# Reading a nanobody interface against an L7Ae-family protein

The target is an Alkalibacillus protein of the ribosomal L7Ae/L30e/S12e/Gadd45 family, or possibly one domain of it.

Target sequence: MSYEKVVKAQKRLKIGAKQVQKAIKHGEALEVVIATDAERHVTDKIVDVAENHQIPVIEVDSMKELGQASGIDVNAATVAITK

Starting nanobody: QVQLQESGGGLVQAGGSLRLSCAASGGTGRLTGMAWFRQAPGKAREFAAGIQFITSSIDYEDSVKGRFTISRDNAKNTMYLQMNSLKPEDTAVYYCAAARIREDGDEGDYTVDRYWGKGTQVTVSS

Predicted complex (target, then binder):
Amino acid sequence: MSYEKVVKAQKRLKIGAKQVQKAIKHGEALEVVIATDAERHVTDKIVDVAENHQIPVIEVDSMKELGQASGIDVNAATVAITK
Amino acid sequence: QVQLQESGGGLVQAGGSLRLSCAASGGTGRLTGMAWFRQAPGKAREFAAGIQFITSSIDYEDSVKGRFTISRDNAKNTMYLQMNSLKPEDTAVYYCAAARIREDGDEGDYTVDRYWGKGTQVTVSS
């Protein structure tokens, strides 16, 4: 499971659909993680934006676990590892 | 901003032990975790051990599981790494890292910033 990249990230994280999209569009994102139990309209948009900018997308299965891996006490639908 | 100071490195024979400390100061509200990374000669910096403060979750890289123990003194914002059964392969500069969360934009959007210490050398001789 790819939560490991988030837990072990050496770099800044952006958490949340708006911050992730902004990071992708501004050329700051290195990798993007989405949780598959999040609403499809949220994750589909992130995947589309990431693919258009040639940013790798990693899927994980739980918003709860992704939030925990990111160091927050709430669910996370998506996280970007940024510069 | 957050300042991190490592101590406890040194030279030790294989099979020996060392205890690293990392004290965090300045802007330490909203720290969400601390971790040790290490960089061996000629290699990329890699994660060794980390603790997330909210969940108290602890993670170790496979190569150190069972030999290293990470811990935290909650009152002092100080993290420790007890390193036992040291091997020459553990020779590296050990860096303390801290993660700080801030709200960024709308509700539910966050940034996690990473701060780094200067590192402390650990050398394990055979």

The target's site includes a strand from Leu13 to Ile15, the loops and helices flanking it, and the stretch from Gly67 to Val74. Numbering is sequential along each chain and follows no antibody scheme. Every substitution is in the binder, whose three variable loops are CDR1, CDR2 and CDR3.

All structures and outcomes here are computed predictions, with no binding measurements behind them. Each trial modifies the running best, initially the starting nanobody, and is compared with it.

## Trial 1

Q: In CDR3, Asp104 forms a salt bridge with target Lys14 and hydrogen-bonds to Gln19, while Asp113 pairs with target Arg12. What do D104Y and D113G do?

A: Predicted affinity falls sharply, and no reliable binding arrangement emerges. Removing acids that face a positively charged surface is a likely cause.

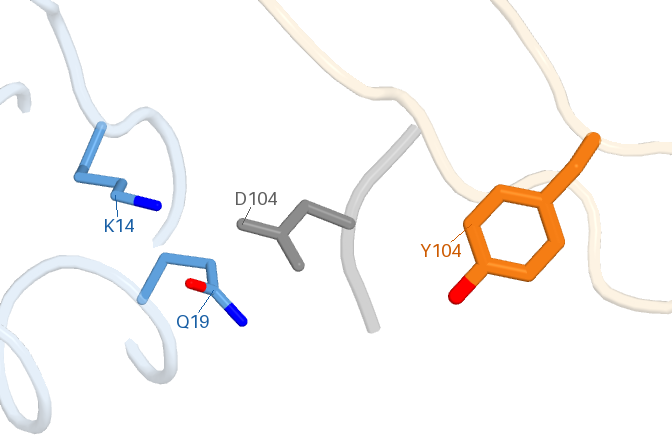
D104Y overlaid on the earlier pose near Lys14 and Gln19, with the old side chain gray, the new one orange and target residues blue. Throughout, dashed lines are the polar contacts of just the one model drawn; the text follows the consensus of the predictions, so the two can differ.

## Trial 2

Q: CDR1 Thr32 rests on target Gly71. CDR3 Tyr110 pairs backbones with target Ile15 and lies against Ile15, Ile72 and Val74. How do T32P and Y110E fare?

A: The variant ranks far lower, with its placement uncertain. Glutamate probably suits that hydrophobic patch poorly, though proline may also distort CDR1.

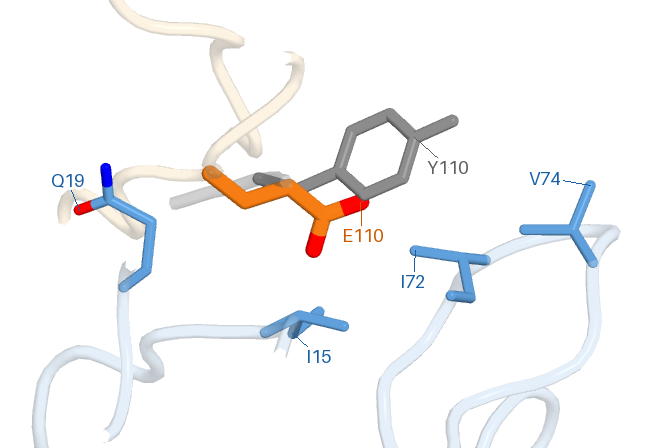
Y110E overlaid on the earlier pose, with target Ile15, Ile72 and Val74.

## Trial 3

Q: In CDR3, Ile101 leans on target Ile72, and Gly108 grazes target Ile15 and Gly16. What follows from I101V and G108L?

A: The predicted effect is strongly negative, leaving no dependable pose. The loop may need glycine's small size or flexibility at 108.

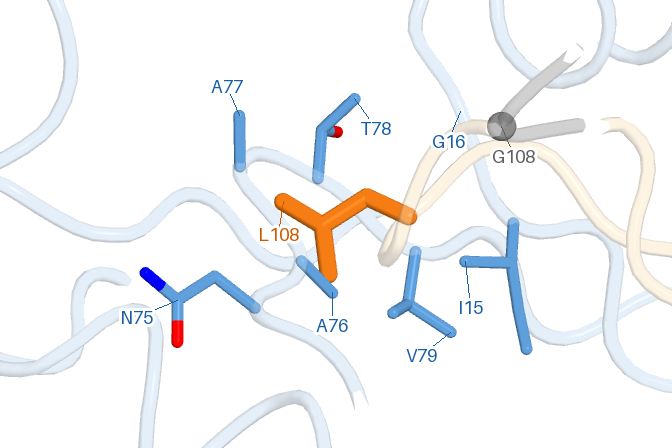
G108L overlaid on the earlier pose, near target Ile15, Gly16 and Asn75 to Val79.

## Trial 4

Q: Asp104 engages target Lys14 and Gln19, and CDR3 Arg114 hydrogen-bonds to the backbone of target Ala9. What about D104E with R114L?

A: Predicted affinity rises, making this the running best. Glu104 keeps the salt bridge and still touches Gln19, while Leu114 settles against target Gln10 and Lys11. Binder Asp109 gains hydrogen bonds to the backbone of target Lys18 and Gln19. Both that anchoring and the removal of a positive charge near a basic surface may help.

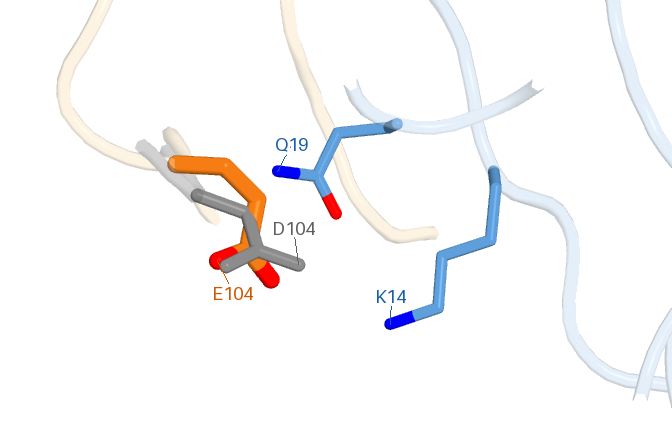
D104E beside target Lys14 and Gln19.

## Trial 5

Q: Asp109 holds the target backbone at Lys18 and Gln19. CDR3 Thr111 lies against target Arg12 and hydrogen-bonds to Lys14. What happens with D109W and T111Y?

A: The design ranks much lower and cannot be placed with confidence. Tryptophan cannot accept hydrogen bonds as aspartate does, and either ring might crowd the strand.

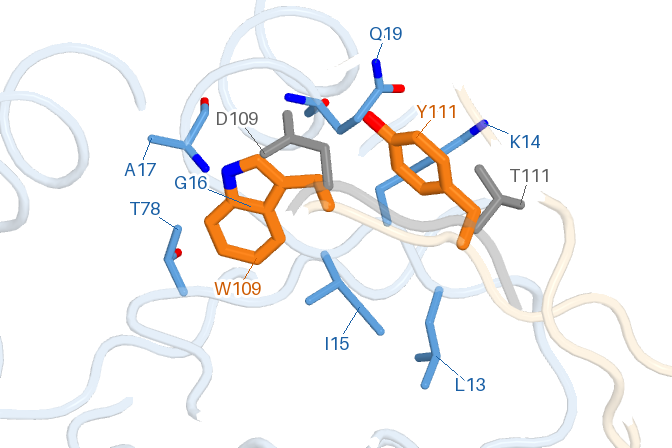
D109W and T111Y overlaid on the earlier pose, along target Leu13 to Ala17 and Gln19.

## Trial 6

Q: CDR2 Asp59 forms a salt bridge with target Lys8. Tyr110 and CDR3 Val112 pair backbones with target Ile15 and Leu13, respectively. How do D59W, Y110F and V112F compare?

A: Predicted affinity falls steeply, and the pose becomes unreliable. The lost salt bridge or altered packing along the strand could be responsible.

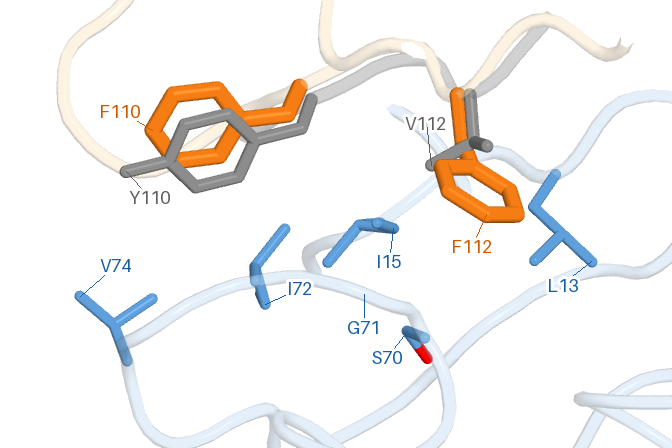
Y110F and V112F with target Leu13, Ile15, Ile72 and Val74.

## Trial 7

Q: CDR1 Arg30 has no stable target contact. In CDR2, Gln52 hydrogen-bonds to the backbone of target Gln68 and Ala69, and Ile54 touches target Ile72 and Asp73. What do R30K, Q52M and I54N bring?

A: The predicted effect is positive, and all three carry forward. Met52 rests on Ala69, while Asn54 touches target Gly71 and hydrogen-bonds to the backbone of Gln68 and Ile72. Lys30 has no regular partner here. Asparagine's amide plausibly suits this exposed backbone, though its contribution is not isolated.

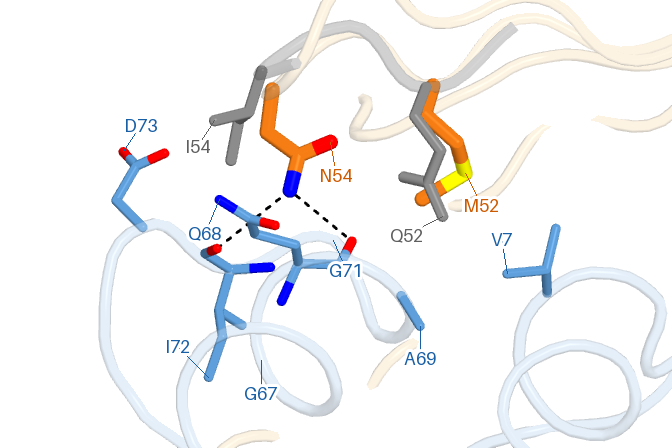
I54N and Q52M near target Gln68, Ala69, Gly71 and Ile72.

## Trial 8

Q: Neither CDR1 Thr28 nor CDR2 Ser56 consistently touches the target. What comes of T28S and S56G?

A: This variant ranks higher and becomes the running best. Neither new residue gains a contact, and framework Arg45 loses its hydrogen bond to target Gln10, so the contacts do not explain the gain.

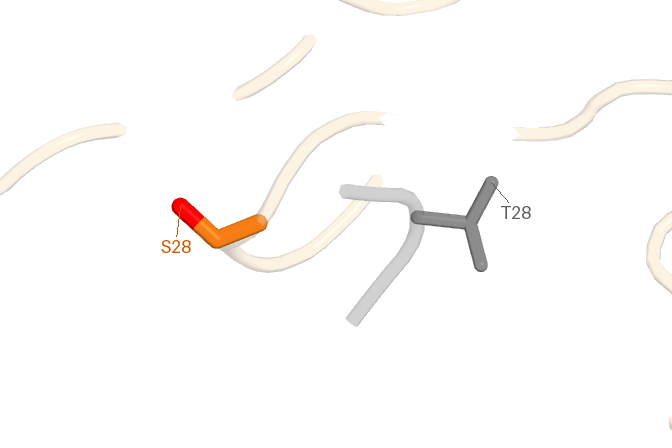
T28S with the old binder overlaid on the new pose and no target residue close enough to draw.

## Trial 9

Q: Asn54 bonds to the backbone of target Gln68 and Ile72, and Val112 sits against target Leu13. What is the effect of N54L and V112T?

A: Predicted affinity falls a long way, with no trustworthy pose. Leucine gives up the amide's hydrogen bonds, and threonine puts a hydroxyl beside a hydrophobic residue. Either could matter.

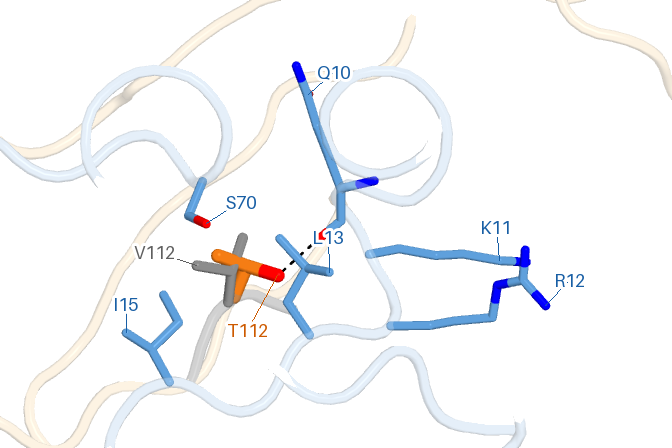
V112T near target Leu13, Ile15 and Ser70.

## Trial 10

Q: Met52 touches target Ala69, and CDR2 Thr55 touches target Gln68. Where do M52S and T55Y leave the design?

A: It ranks far lower. Ser52 loses contact, while Tyr55 stays on Gln68 and hydrogen-bonds to the backbone of target Ile72. Binder Asn54 loses its hydrogen bonds and its contact with Gly71, suggesting that the new bond comes at a neighbor's expense.

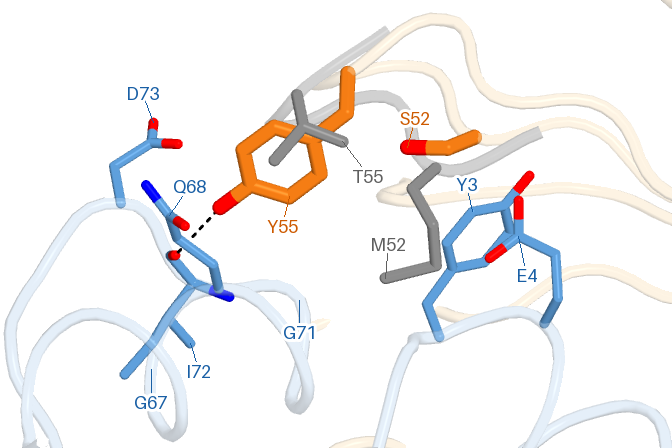
T55Y and M52S near target Gln68, Gly71 and Ile72.

## Trial 11

Q: Thr55, Glu104 and Val112 lie against target Gln68, Gln19 and Leu13, respectively. What do T55N, E104H and V112W do together?

A: The predicted effect is large and negative, and the binding arrangement is unresolved. As in trial 1, an acid at 104 disappears, but the other substitutions may contribute.

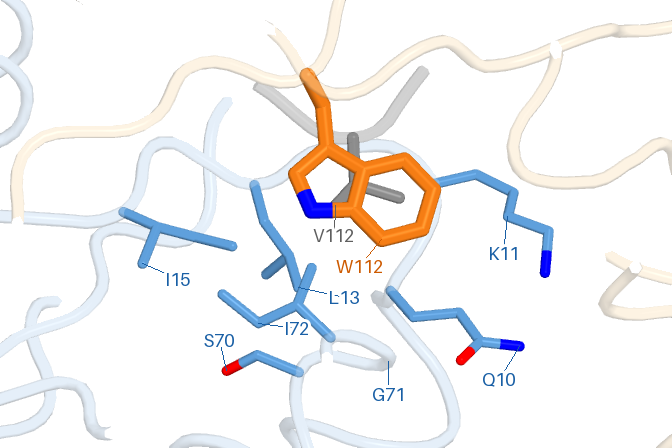
V112W near target Leu13, Ile15 and Ser70.

## Trial 12

Q: Asn54 bonds to the target backbone at Gln68 and Ile72, as Asp109 does at Lys18 and Gln19. How do N54S and D109Q perform?

A: Predicted affinity falls heavily, without a convincing pose. Both replacements are polar, so precise reach, or the charge at 109, may matter more than polarity alone.

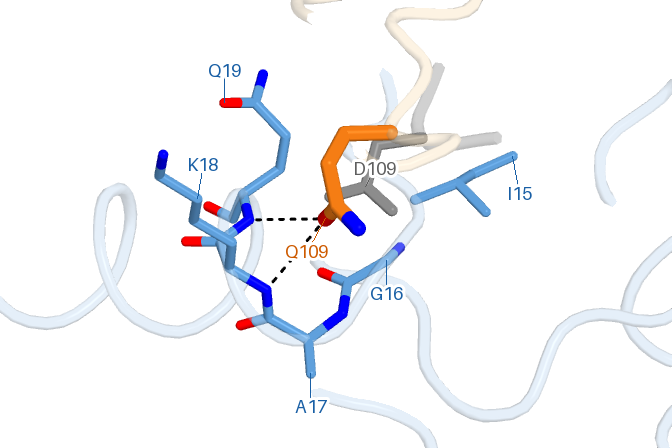
D109Q beside target Ile15 to Gln19.

## Trial 13

Q: Asn54 holds target Gln68 and Ile72, while Thr111 contacts target Arg12 and Lys14. What results from N54Q and T111Y?

A: The variant ranks much lower, and its position is uncertain. Glutamine may overshoot asparagine's partners, but T111Y also appears in trial 5 and could itself be the problem.

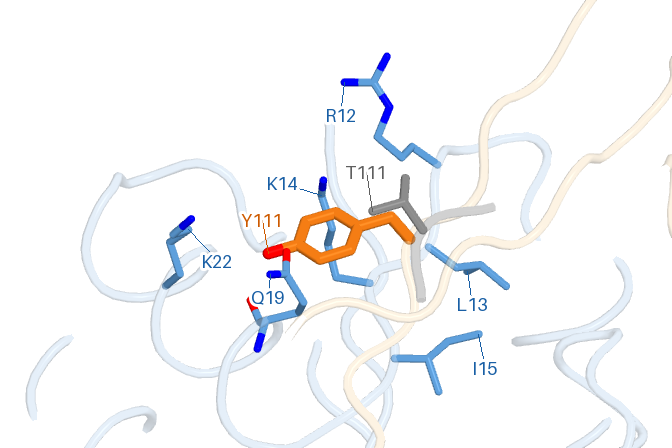
T111Y overlaid on the earlier pose, near target Arg12 to Ile15.

## Trial 14

Q: CDR3 Arg100 has no lasting target contact, and Ile101 leans on target Ile72. What happens with R100F and I101V?

A: Predicted affinity rises, and this becomes the running best. Phe100 makes no regular contact, Val101 only brushes target Gly71 and Ile72, and binder Leu114 loses touch with target Lys11. The contacts offer no explanation, though reduced positive charge might help. Since Val101 is tolerated here, G108L is the likelier cause in trial 3.

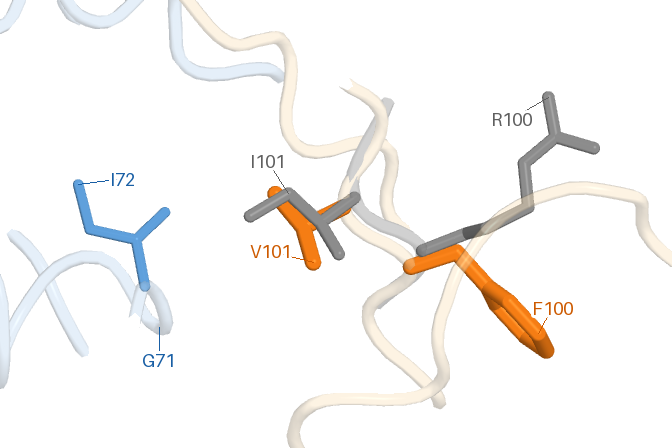
I101V and R100F with target Gly71 and Ile72.

## Trial 15

Q: CDR1 Gly29 and CDR2 Ile58 both lack stable target contacts. How do G29L and I58T fare?

A: The design ranks lower. Leu29 finds no partner, and Thr58 grazes target Glu4. The binder gains contacts with target Tyr3, Val7 and Gln10, but Thr32 and Asn54 lose hydrogen bonds to Gly71 and Ile72, and Thr55 leaves Gln68. It may have shifted away from that loop.

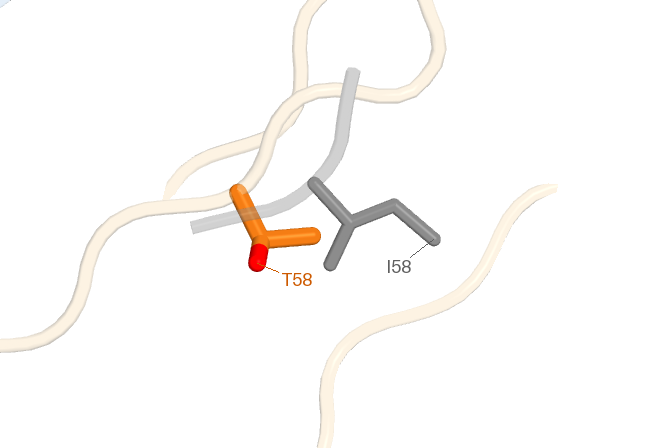
I58T, with no target residue close enough to draw.

## Trial 16

Q: Ile58 and CDR3 Glu103 have no regular partners on the target. What about I58T with E103R?

A: The predicted effect is strongly negative. Neither replacement gains a contact, while binder Thr111 separates from target Arg12 and Trp116 from Gln10. Reversing a charge near the basic surface may unsettle CDR3, although I58T could contribute.

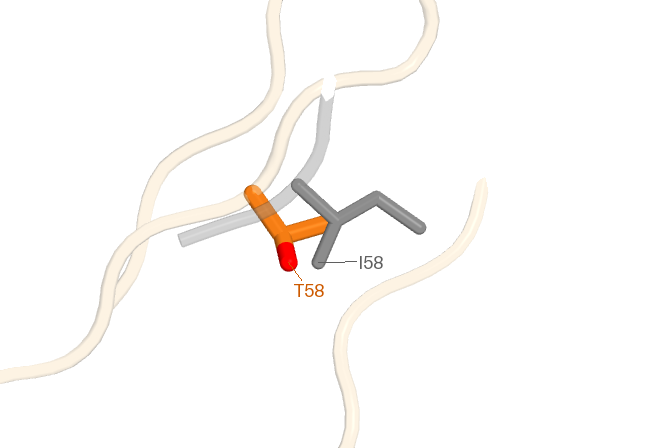
I58T, shown without any nearby target residue.

## Trial 17

Q: Gly29 and Gly33 in CDR1 and Gly105 in CDR3 make no sustained target contact. What do G29L, G33A and G105D change?

A: Predicted affinity falls. The interface contacts stay the same and give no reason, though replacing glycines may restrict useful loop shapes.

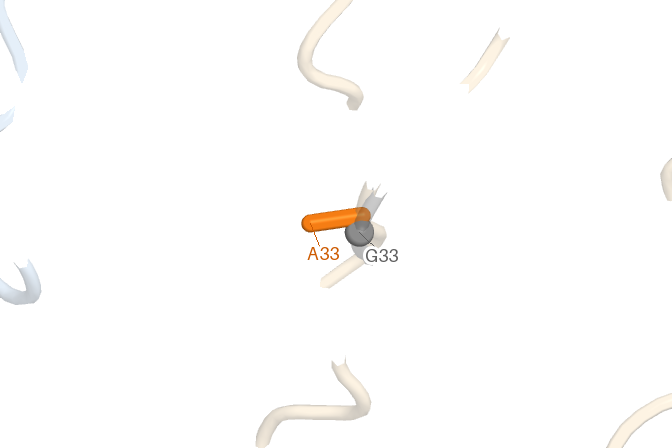
G33A, with no target residue within drawing range.

## Trial 18

Q: CDR2 Phe53 and Ile58 lack steady contacts, and Val101 brushes target Gly71 and Ile72. What follows from F53V, I58T and V101A?

A: This variant ranks far lower. Val53 and Thr58 find no partners, and Ala101 grazes only Ile72. Binder Thr32 loses its bond to Gly71, and Thr111 leaves target Arg12. Smaller side chains may give the loops less internal support.

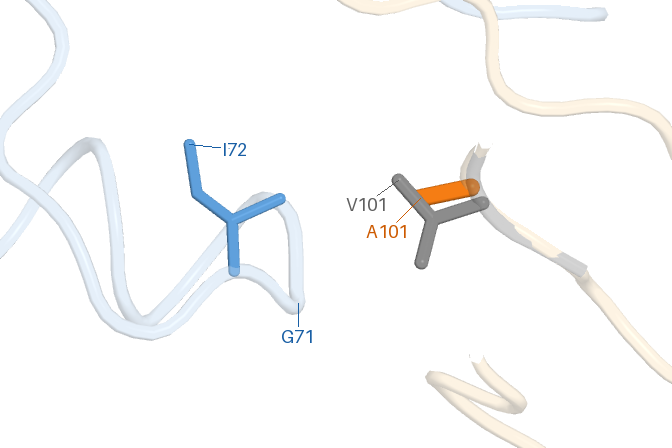
V101A beside target Gly71 and Ile72.

## Trial 19

Q: Asp59 pairs with target Lys8, Val112 with the Leu13 backbone, and Leu114 rests on Gln10. How do D59P, V112Y and L114V compare?

A: The predicted effect is negative. Pro59 loses the salt bridge, and Val114 only skims target Gln10 and Lys11. Tyr112 retains the backbone pairing and also reaches target Ser70, so a ring can fit here. The losses at 59 and 114 may outweigh that added contact.

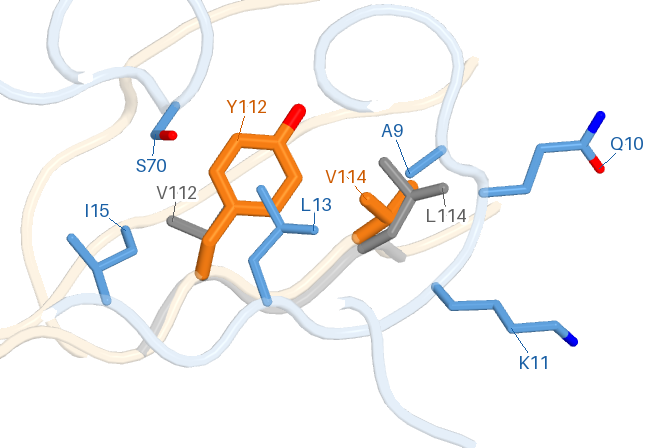
V112Y and L114V near target Gln10, Lys11, Leu13 and Ser70.

## What this target wants from a binder

The best design comes from trial 14 and carries T28S, R30K, Q52M, I54N, S56G, R100F, I101V, D104E and R114L. It ranks far higher than the start, and its predicted interface is moderately confident.

Final sequence: QVQLQESGGGLVQAGGSLRLSCAASGGSGKLTGMAWFRQAPGKAREFAAGIMFNTGSIDYEDSVKGRFTISRDNAKNTMYLQMNSLKPEDTAVYYCAAAFVREEGDEGDYTVDLYWGKGTQVTVSS

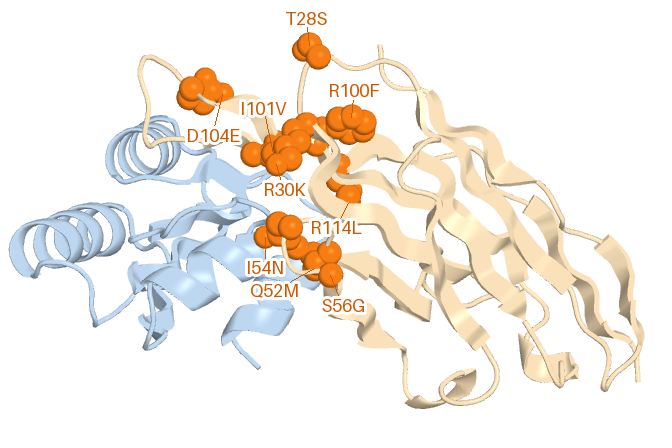
The final complex, with the target pale blue, the binder pale orange and side chains that differ from the start as orange spheres.

The predictions favor a CDR3 that pairs backbones with the target's strand. Binder Tyr110 covers target Ile15, Ile72 and Val74, with compact Thr111 and hydrophobic Val112 alongside. Framework Phe37 and Trp116 join Leu114 around target Gln10.

They also favor acids facing the basic surface: binder Asp59 at target Lys8, Asp113 at Arg12, Asp109 at the Lys18 and Gln19 backbone, and Glu104 by Gln19, though its salt bridge is absent from the final model. Around target Gln68 to Ile72, the favored side chains are small and polar: Thr32, Asn54 and Thr55. In the final model, binder Lys30 also pairs with target Asp73.

Changes to avoid, on these predictions, include removing those acids, adding positive charge to CDR3, putting rings at 109 or 111, and replacing Tyr110, Asn54, Ile58 or the loop glycines tested. Because the substitutions come in groups, each single-position preference remains an inference.